Editing a nanobody against SRP19

The target is archaeal SRP19: MSEDRAIVIYPEYFDFNLNRSQGRKVPVNISVKKPNVEEIFGILKNLGSSVKKSQKSHSSNWHSELGSINLFYEGTKVSLLHKIGKELKIIRKTD

The starting nanobody, numbered sequentially along its chain like the target: QVQLVESGGGVVQPGRSLRLSCAASGSVSRIHTMGWYRQAPGKQRELVASIQVRTGTTNYADSVKGRFTISRDNSKNTMYLQMNSLKPEDTAVYYCYAWTAGRDSSGRRTYGDYWGQGTQVTVSS

The two are predicted to dock like this:
């Protein structure tokens, strides 16, 4: 419990059209075009966290209405982001 | 549209086993993830286990790790939950869940949450 961390996930973290300074936080090979909060929320619900959507936008893209997701997670944020990116690629491959 | 039908619930003594089944029908090709949730009286619905349809990757709540096993038979579009070493704390209504991802007729990305009716599991002496 005391090791759980409050984490905010922004869709921009997974956008292959953004560079790292613009907000991307995972390698391009696990990034997707136009990531959205709904698919990330769906992925996170299946990981068993206290997952909640938020209207709050990423600070470097503050005019955007993409939103964010808040959760508590036992592992590292980096490991969670890589799990999300890999799942996004899987979802988009069956497109 | 996806329809989910659970079966296999019941009343058992602590330490015994049950196997739940969830049959999926309808637009099953759009299912990305299936899972089991449970809700005890007065508590929020919680994830028990999930399985990613394409890869077979599984996830478990800590409270059931090592005791429960989720699996899926792709040929029958049926998901199972094998529940071993049952405890009174496992008493709940168990719901089958499916999450879909795809595109609508206009090409826009769409997502869906689908729930079964629930099946009661009661573990008591």
């Amino acid at each position: 419990m005391s090791e759980d961390r409050a984490i905010v996930i922004y869709p921009e973290y997974f956008d292959f059209n953004l560079n790292r300074s613009q907000g991307r936080k995972v390698p391009v090979n696990i990034s997707v075009k136009k990531p959205n909060v709904e698919e990330i929320f769906g992925i996170l619900k299946n990981l068993g966290s206290s997952v909640k959507k938020s209207q709050k936008s990423h600070s470097s893209n503050w005019h955007s209405e993409l939103g964010s997701i808040n959760l508590f997670y036992e592992g590292t944020k980096v490991s969670l982001l890589h799990k999300i990116g890999k799942e996004l690629k899987i979802i988009r491959k069956t497109d | 549209q996806v329809q989910l039908v659970e079966s296999g619930g019941g009343v058992v003594q602590p330490g015994r086993s049950l196997r739940l089944s969830c049959a999926a029908s309808g637009s099953v090709s759009r299912i990305h993830t299936m899972g089991w949730y449970r809700q005890a009286p007065g508590k929020q619905r919680e994830l028990v286990a999930s399985i990613q349809v394409r890869t077979g990757t599984t996830n478990y709540a800590d409270s059931v790790k090592g005791r429960f096993t989720i699996s899926r038979d792709n040929s029958k579009n049926t998901m199972y939950l094998q529940m071993n070493s049952l405890k009174p704390e496992d008493t709940a209504v168990y719901y089958c869940y499916a999450w879909t991802a795809g595109r609508d007729s206009s090409g826009r990305r769409t997502y869906g949450d689908y729930w079964g009716q629930g099946t009661q599991v009661t573990v008591s002496s």

All structures and effects on binding described here are computer predictions rather than laboratory measurements.

1. Q: Should I expect T55I to boost binding? A: No, the prediction is essentially unchanged. T55, in the nanobody's CDR2 loop, only grazes I90 on a target helix. Isoleucine swaps the hydroxyl for more hydrocarbon and settles against I90. That is a sensible hydrophobic pairing, but it seems to add too little to matter. The starting design remains the current lead.

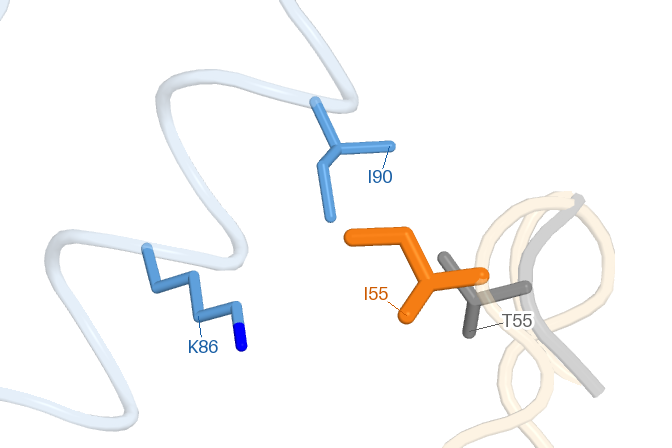
T55I beside target residues K86 and I90, with the old side chain in gray, the new one in orange and the target's residues in blue. Here and below, any dashes link polar atoms that lie close in one sampled model; the text follows the consensus of the predictions, so the two can differ.

2. Q: Does R54Q improve or worsen predicted binding? A: Neither; it looks neutral. R54, also in CDR2, lies against the target's I90 and T94. The shorter, uncharged glutamine keeps I90 but lets go of T94. Elsewhere, the binder's N59 loses its hydrogen bond to the backbone of target N46, and the binder's Y97 loses its bond to target K45. Arginine's charge and reach appear dispensable here, but with nothing gained, R54 stays.

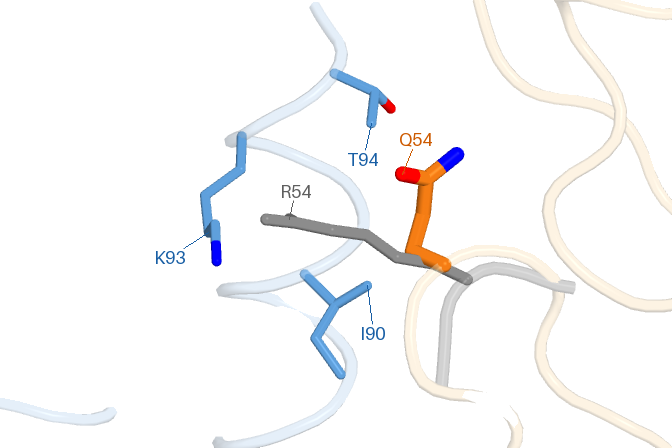
R54Q with target residues I90, K93 and T94.

3. Q: True or false: compared with the current lead, S50F changes binding very little. A: False; predicted binding deteriorates sharply. The small CDR2 serine nestles against the target's N46 and hydrogen bonds to its backbone. With phenylalanine, the model cannot place the nanobody reliably, so there are no new contacts to read. A rigid ring with no hydrogen bond donor plausibly makes a poor neighbor for that backbone.

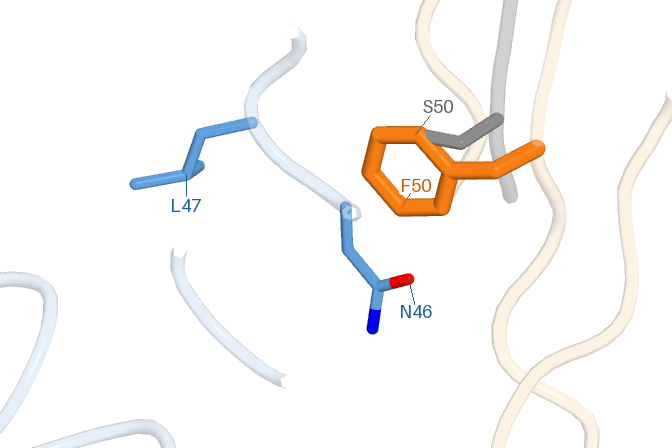
S50F with target residues N46 and L47.

4. Q: Is the S50K mutant a gain or a loss for binding? A: Seemingly a large loss, as the prediction again fails to settle on a binding arrangement. Unlike phenylalanine, lysine can donate a hydrogen bond, as serine does to the backbone of target N46. But it also brings a positive charge close to the target's K45, in a spot where that charge may be hard to accommodate. Serine is retained.

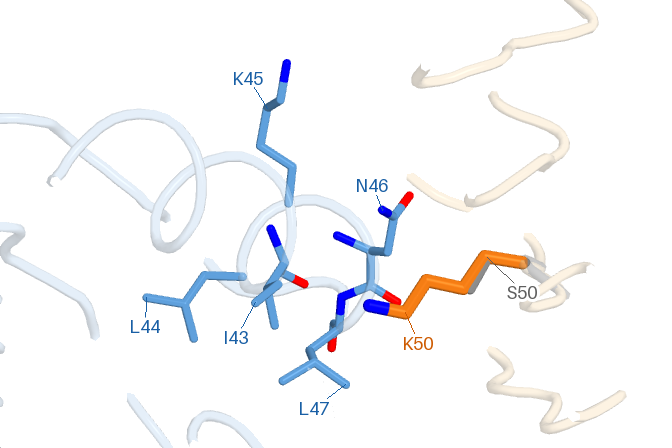
The S50K mutant laid onto the earlier design's pose, with target residues I43, L44, K45, N46 and L47.

5. Q: Should I expect R109S to strengthen binding? A: No, expect a steep decline. R109, in CDR3, forms a salt bridge with the target's D95 and rests against its R92, despite their matching charges. Serine removes that potential repulsion, but it is too short and neutral to replace the bridge, and the mutant yields no trustworthy complex. The arginine's favorable contacts apparently outweigh the cost of its positive neighbor.

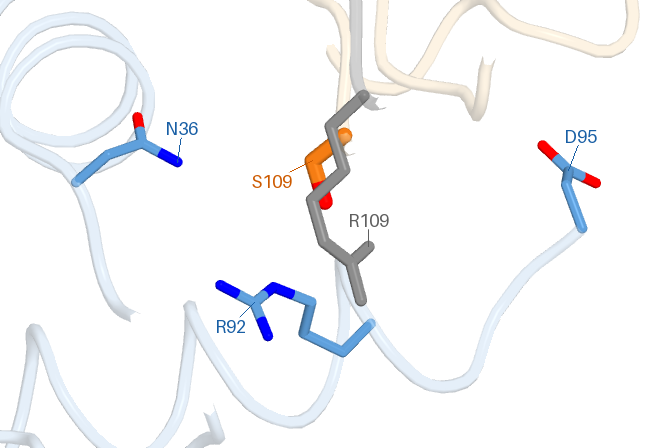
R109S with target residues N36, R92 and D95.

6. Q: Does R103K make the modelled binding better or worse? A: Better. R103, in CDR3, touches the target's D95 and forms a salt bridge with it. Lysine keeps the touch but loses the bridge. Meanwhile, the binder's Q52 meets target I90, the binder's D62 moves away from the like-charged target E74, and Y97 drops its hydrogen bond to target K45. These mixed changes do not clearly explain the gain, though they suggest this bridge is expendable. R103K is carried forward in the current lead.

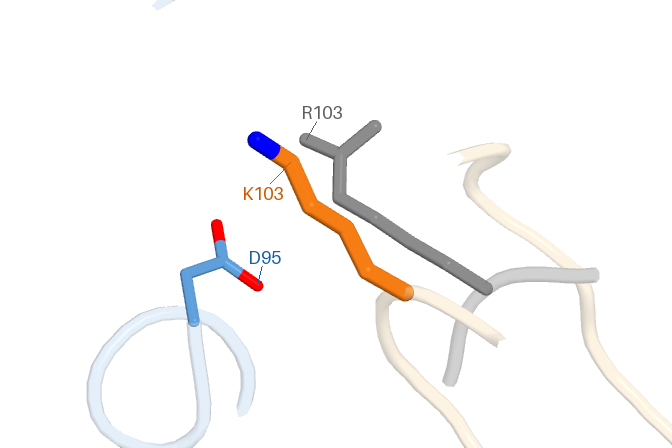
R103K with target residue D95.

7. Q: True or false: adding R109K to the current lead makes little difference to binding. A: False; binding is predicted to fall a long way. Lysine still lies against target R92 but loses the D95 salt bridge, and the nanobody shifts. The binder's R54 pairs with target E87, the contacts around target N46 rearrange, and Q52 leaves target I90. Positive charge alone is evidently insufficient at 109, perhaps because reaching D95 takes arginine's longer, forked tip.

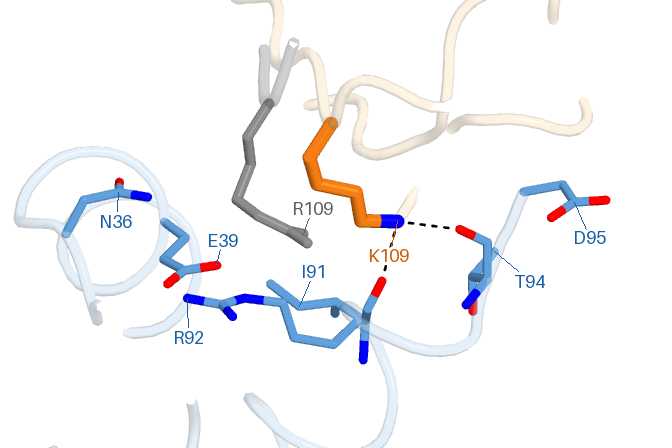
R109K with target residues N36, E39, I91, R92, T94 and D95.

8. Q: Would you call Y111F a gain or a loss for binding? A: A loss, according to the prediction. Y111, in CDR3, hydrogen bonds to the target's N36 and E39 while lying against E38 and E39. Phenylalanine touches the same residues but has no hydroxyl to bond with them. The binder's D62 also returns toward target E74, and Q52 leaves target I90. A purely hydrophobic ring may sit poorly against this polar, acidic patch.

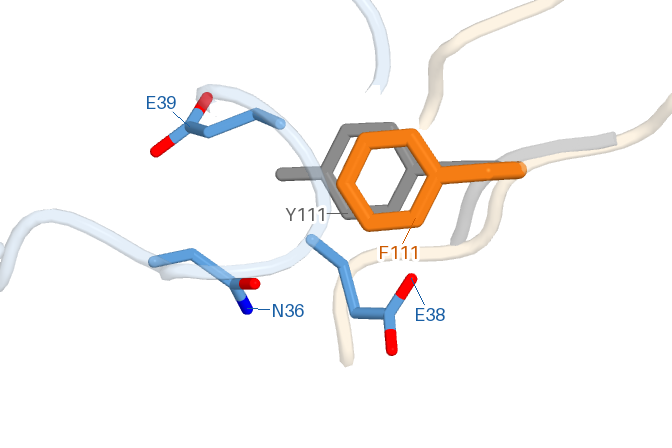
Y111F with target residues N36, E38 and E39.

9. Q: Should I expect a boost in binding from A101Y? A: No, a large drop is predicted. In the current lead, this CDR3 alanine puts its methyl group against the target's I91. Tyrosine offers far more surface, but the model finds no dependable way to dock the mutant. The likeliest reading is that alanine already fills the available room, and that a ring crowds the target helix or disturbs CDR3.

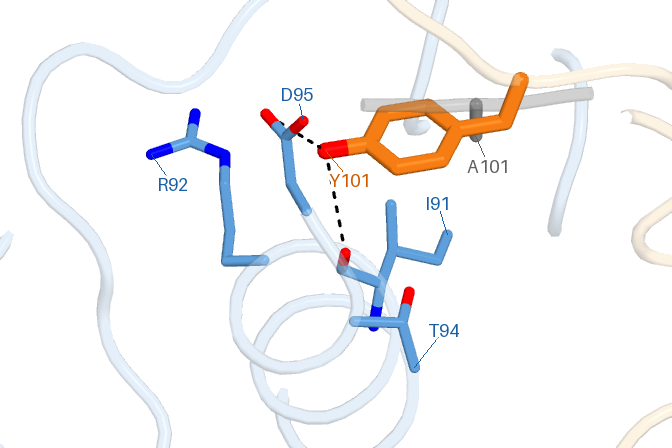
A101Y with target residues I91, R92, T94 and D95.

10. Q: Does Y111A help or hurt binding? A: Neither; the prediction stays about level. Alanine gives up tyrosine's hydrogen bonds and only brushes target E38. Elsewhere, the binder's H32 gains contact with target T94 and N59 with target G48, while Q52 leaves target I90 and takes over from S50 in bonding to the target's N46 backbone. These adjustments may compensate. Lost hydrogen bonds alone therefore cannot explain Y111F: keeping the ring without its hydroxyl seems worse than removing both. The current lead keeps Y111.

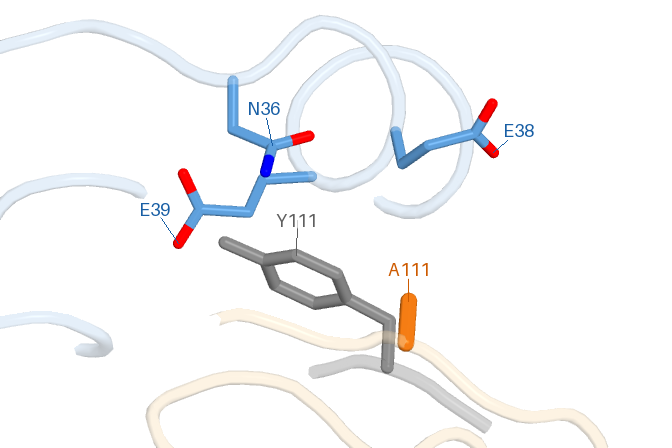
Y111A with target residues N36, E38 and E39.

11. Q: True or false: R109H leaves binding much as it is in the current lead. A: False; the computed binding is far weaker. Histidine, shorter and usually uncharged, maintains contact with target R92 but makes no salt bridge to D95. The binder's Y97 regains its hydrogen bond to target K45, while Y111 loses its bond to target N36. Serine, lysine and histidine all fare badly here, which points to the arginine's bridge as an anchor.

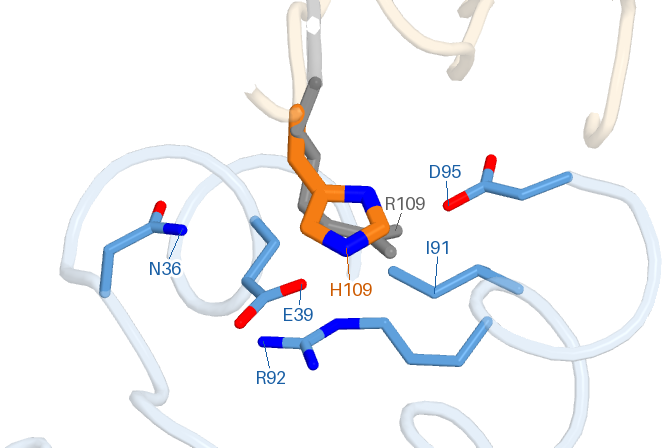
R109H with target residues N36, E39, I91, R92 and D95.

12. Q: Is S50Q a gain or a loss for predicted binding? A: Seemingly a wash. Glutamine preserves serine's hydrogen bond to the backbone of target N46 and also leans against that residue. The binder's Q52 leaves target I90 to bond with the same backbone, and H32 forms a hydrogen bond with target T94. So size alone does not explain the phenylalanine and lysine results; position 50 seems to want a neutral hydrogen bond donor. Serine stays.

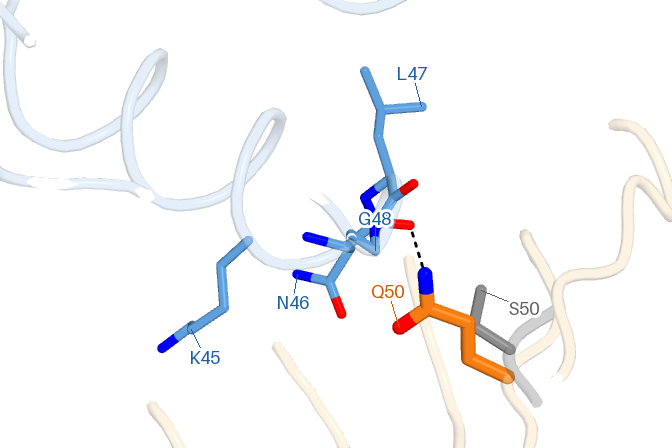
S50Q with target residues K45, N46, L47 and G48.

13. Q: Should I expect Y111R to enhance binding? A: No, expect a severe decline. Tyrosine contacts the target's acidic E38 and E39, so a positive side chain might look like a natural partner, yet no reliable complex emerges. With no contacts to inspect, the cause is uncertain. Since alanine is tolerated, the trouble probably lies in what arginine adds, perhaps extra charge near the binder's R109 and the target's R92.

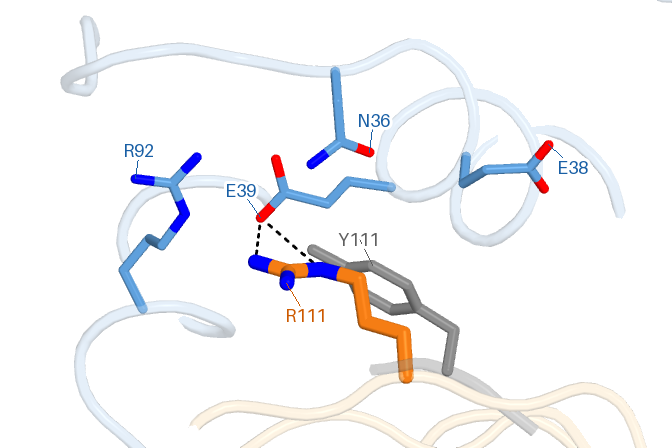
Y111R with target residues N36, E38, E39 and R92.

14. Q: Can you tell me whether H32E improves or worsens binding? A: It worsens it, in the model. In the current lead, H32 in CDR1 hydrogen bonds to the target's E87 and rests on I91. Glutamate loses that bond and hardly reaches I91, and the binder's Q52 loses touch with target I90. A negative charge probably suits neither the acidic E87 nor the hydrophobic I91, whereas histidine can serve both.

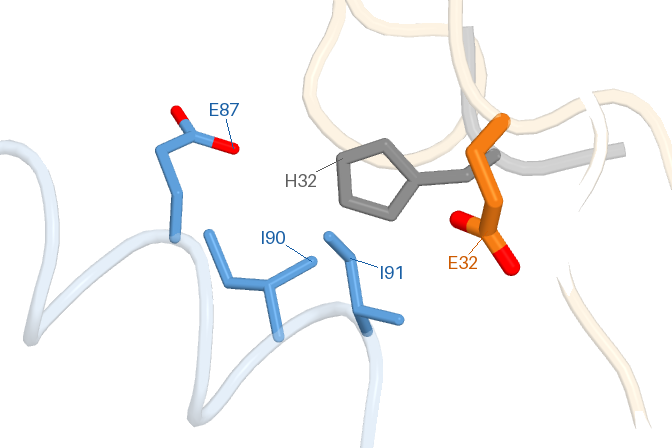
H32E with target residues E87, I90 and I91.

15. Q: True or false: W99Y has little effect on binding relative to the current lead. A: False; predicted binding deteriorates badly, and the mutant's position on the target becomes uncertain. W99, in CDR3, spreads across the target's helical residues E39, G42, I43 and I91. Glycine has no side chain, leaving room for a broad, flat ring to lie close. Tyrosine is aromatic too, but its smaller ring and polar tip probably cannot cover that surface as well.

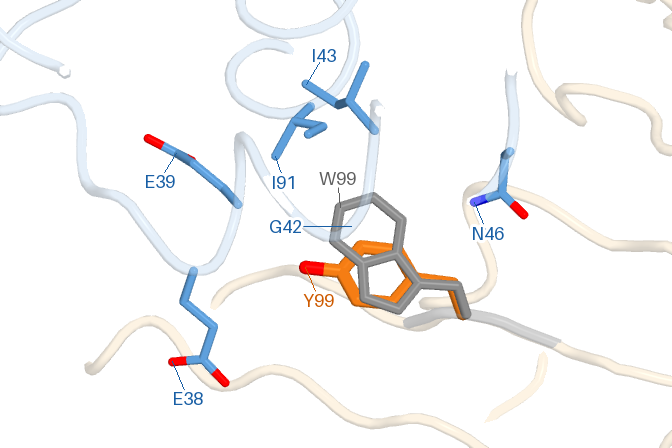
The W99Y mutant laid onto the earlier design's pose, with target residues E38, E39, G42, I43, N46 and I91.

16. Q: In your view, is T33F a gain or a loss for binding? A: A predicted gain. T33, in CDR1, touches only the target's N46. Phenylalanine keeps that contact and extends to I43 and E87, apparently filling space between the target's helices that threonine leaves open. The binder's H32 also meets target T94 and hydrogen bonds to it. The gain comes even though Q52 leaves target I90 and D62 again approaches target E74. T33F joins the current lead.

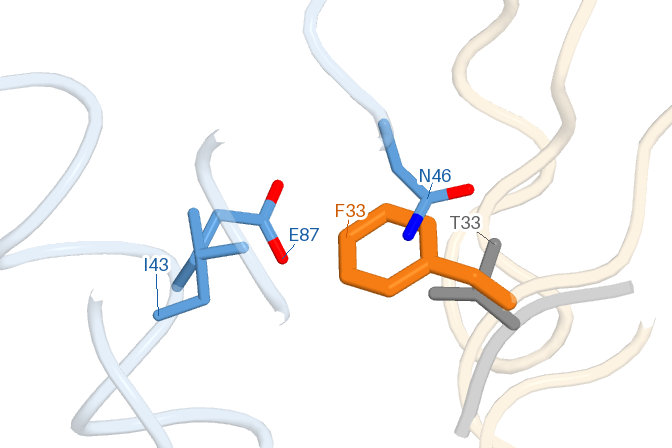
T33F with target residues I43, N46 and E87.

The best design overall is T33F+R103K, with a confidently modelled interface and far better predicted binding than the start: QVQLVESGGGVVQPGRSLRLSCAASGSVSRIHFMGWYRQAPGKQRELVASIQVRTGTTNYADSVKGRFTISRDNSKNTMYLQMNSLKPEDTAVYYCYAWTAGKDSSGRRTYGDYWGQGTQVTVSS

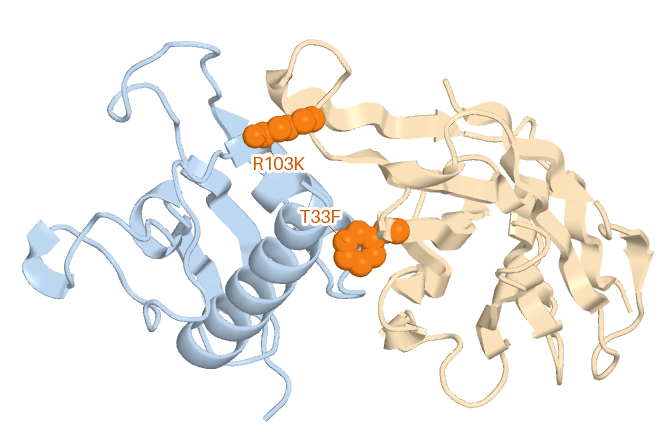
The whole final complex, with the target in pale blue, the binder in pale orange and the side chains changed by T33F+R103K as orange spheres.

So what does SRP19 want from a binder? The predictions favor large aromatic side chains on its helical surface: tryptophan at binder position 99, over the target's E39, G42 and I91, and phenylalanine at 33, reaching I43, N46 and E87. Beside them, they favor a small alanine at 101 and histidine at 32, near the target's I91.

Among polar contacts, they favor arginine at 109 to bridge to the target's D95, lysine over arginine at 103, and a neutral donor, serine or glutamine, at 50 for the target's N46 backbone. Position 111 accepts tyrosine or alanine, and the edits tried at 54 and 55 matter little. The binder's Y37, Y97 and D113 hold the target's K45, and its L47 and N59 meet the region around target N46, though no mutant tests these positions.

The predictions argue against replacing R109 or W99, even with similar residues, and against tyrosine at 101, an acid at 32, phenylalanine or lysine at 50, and phenylalanine or arginine at 111.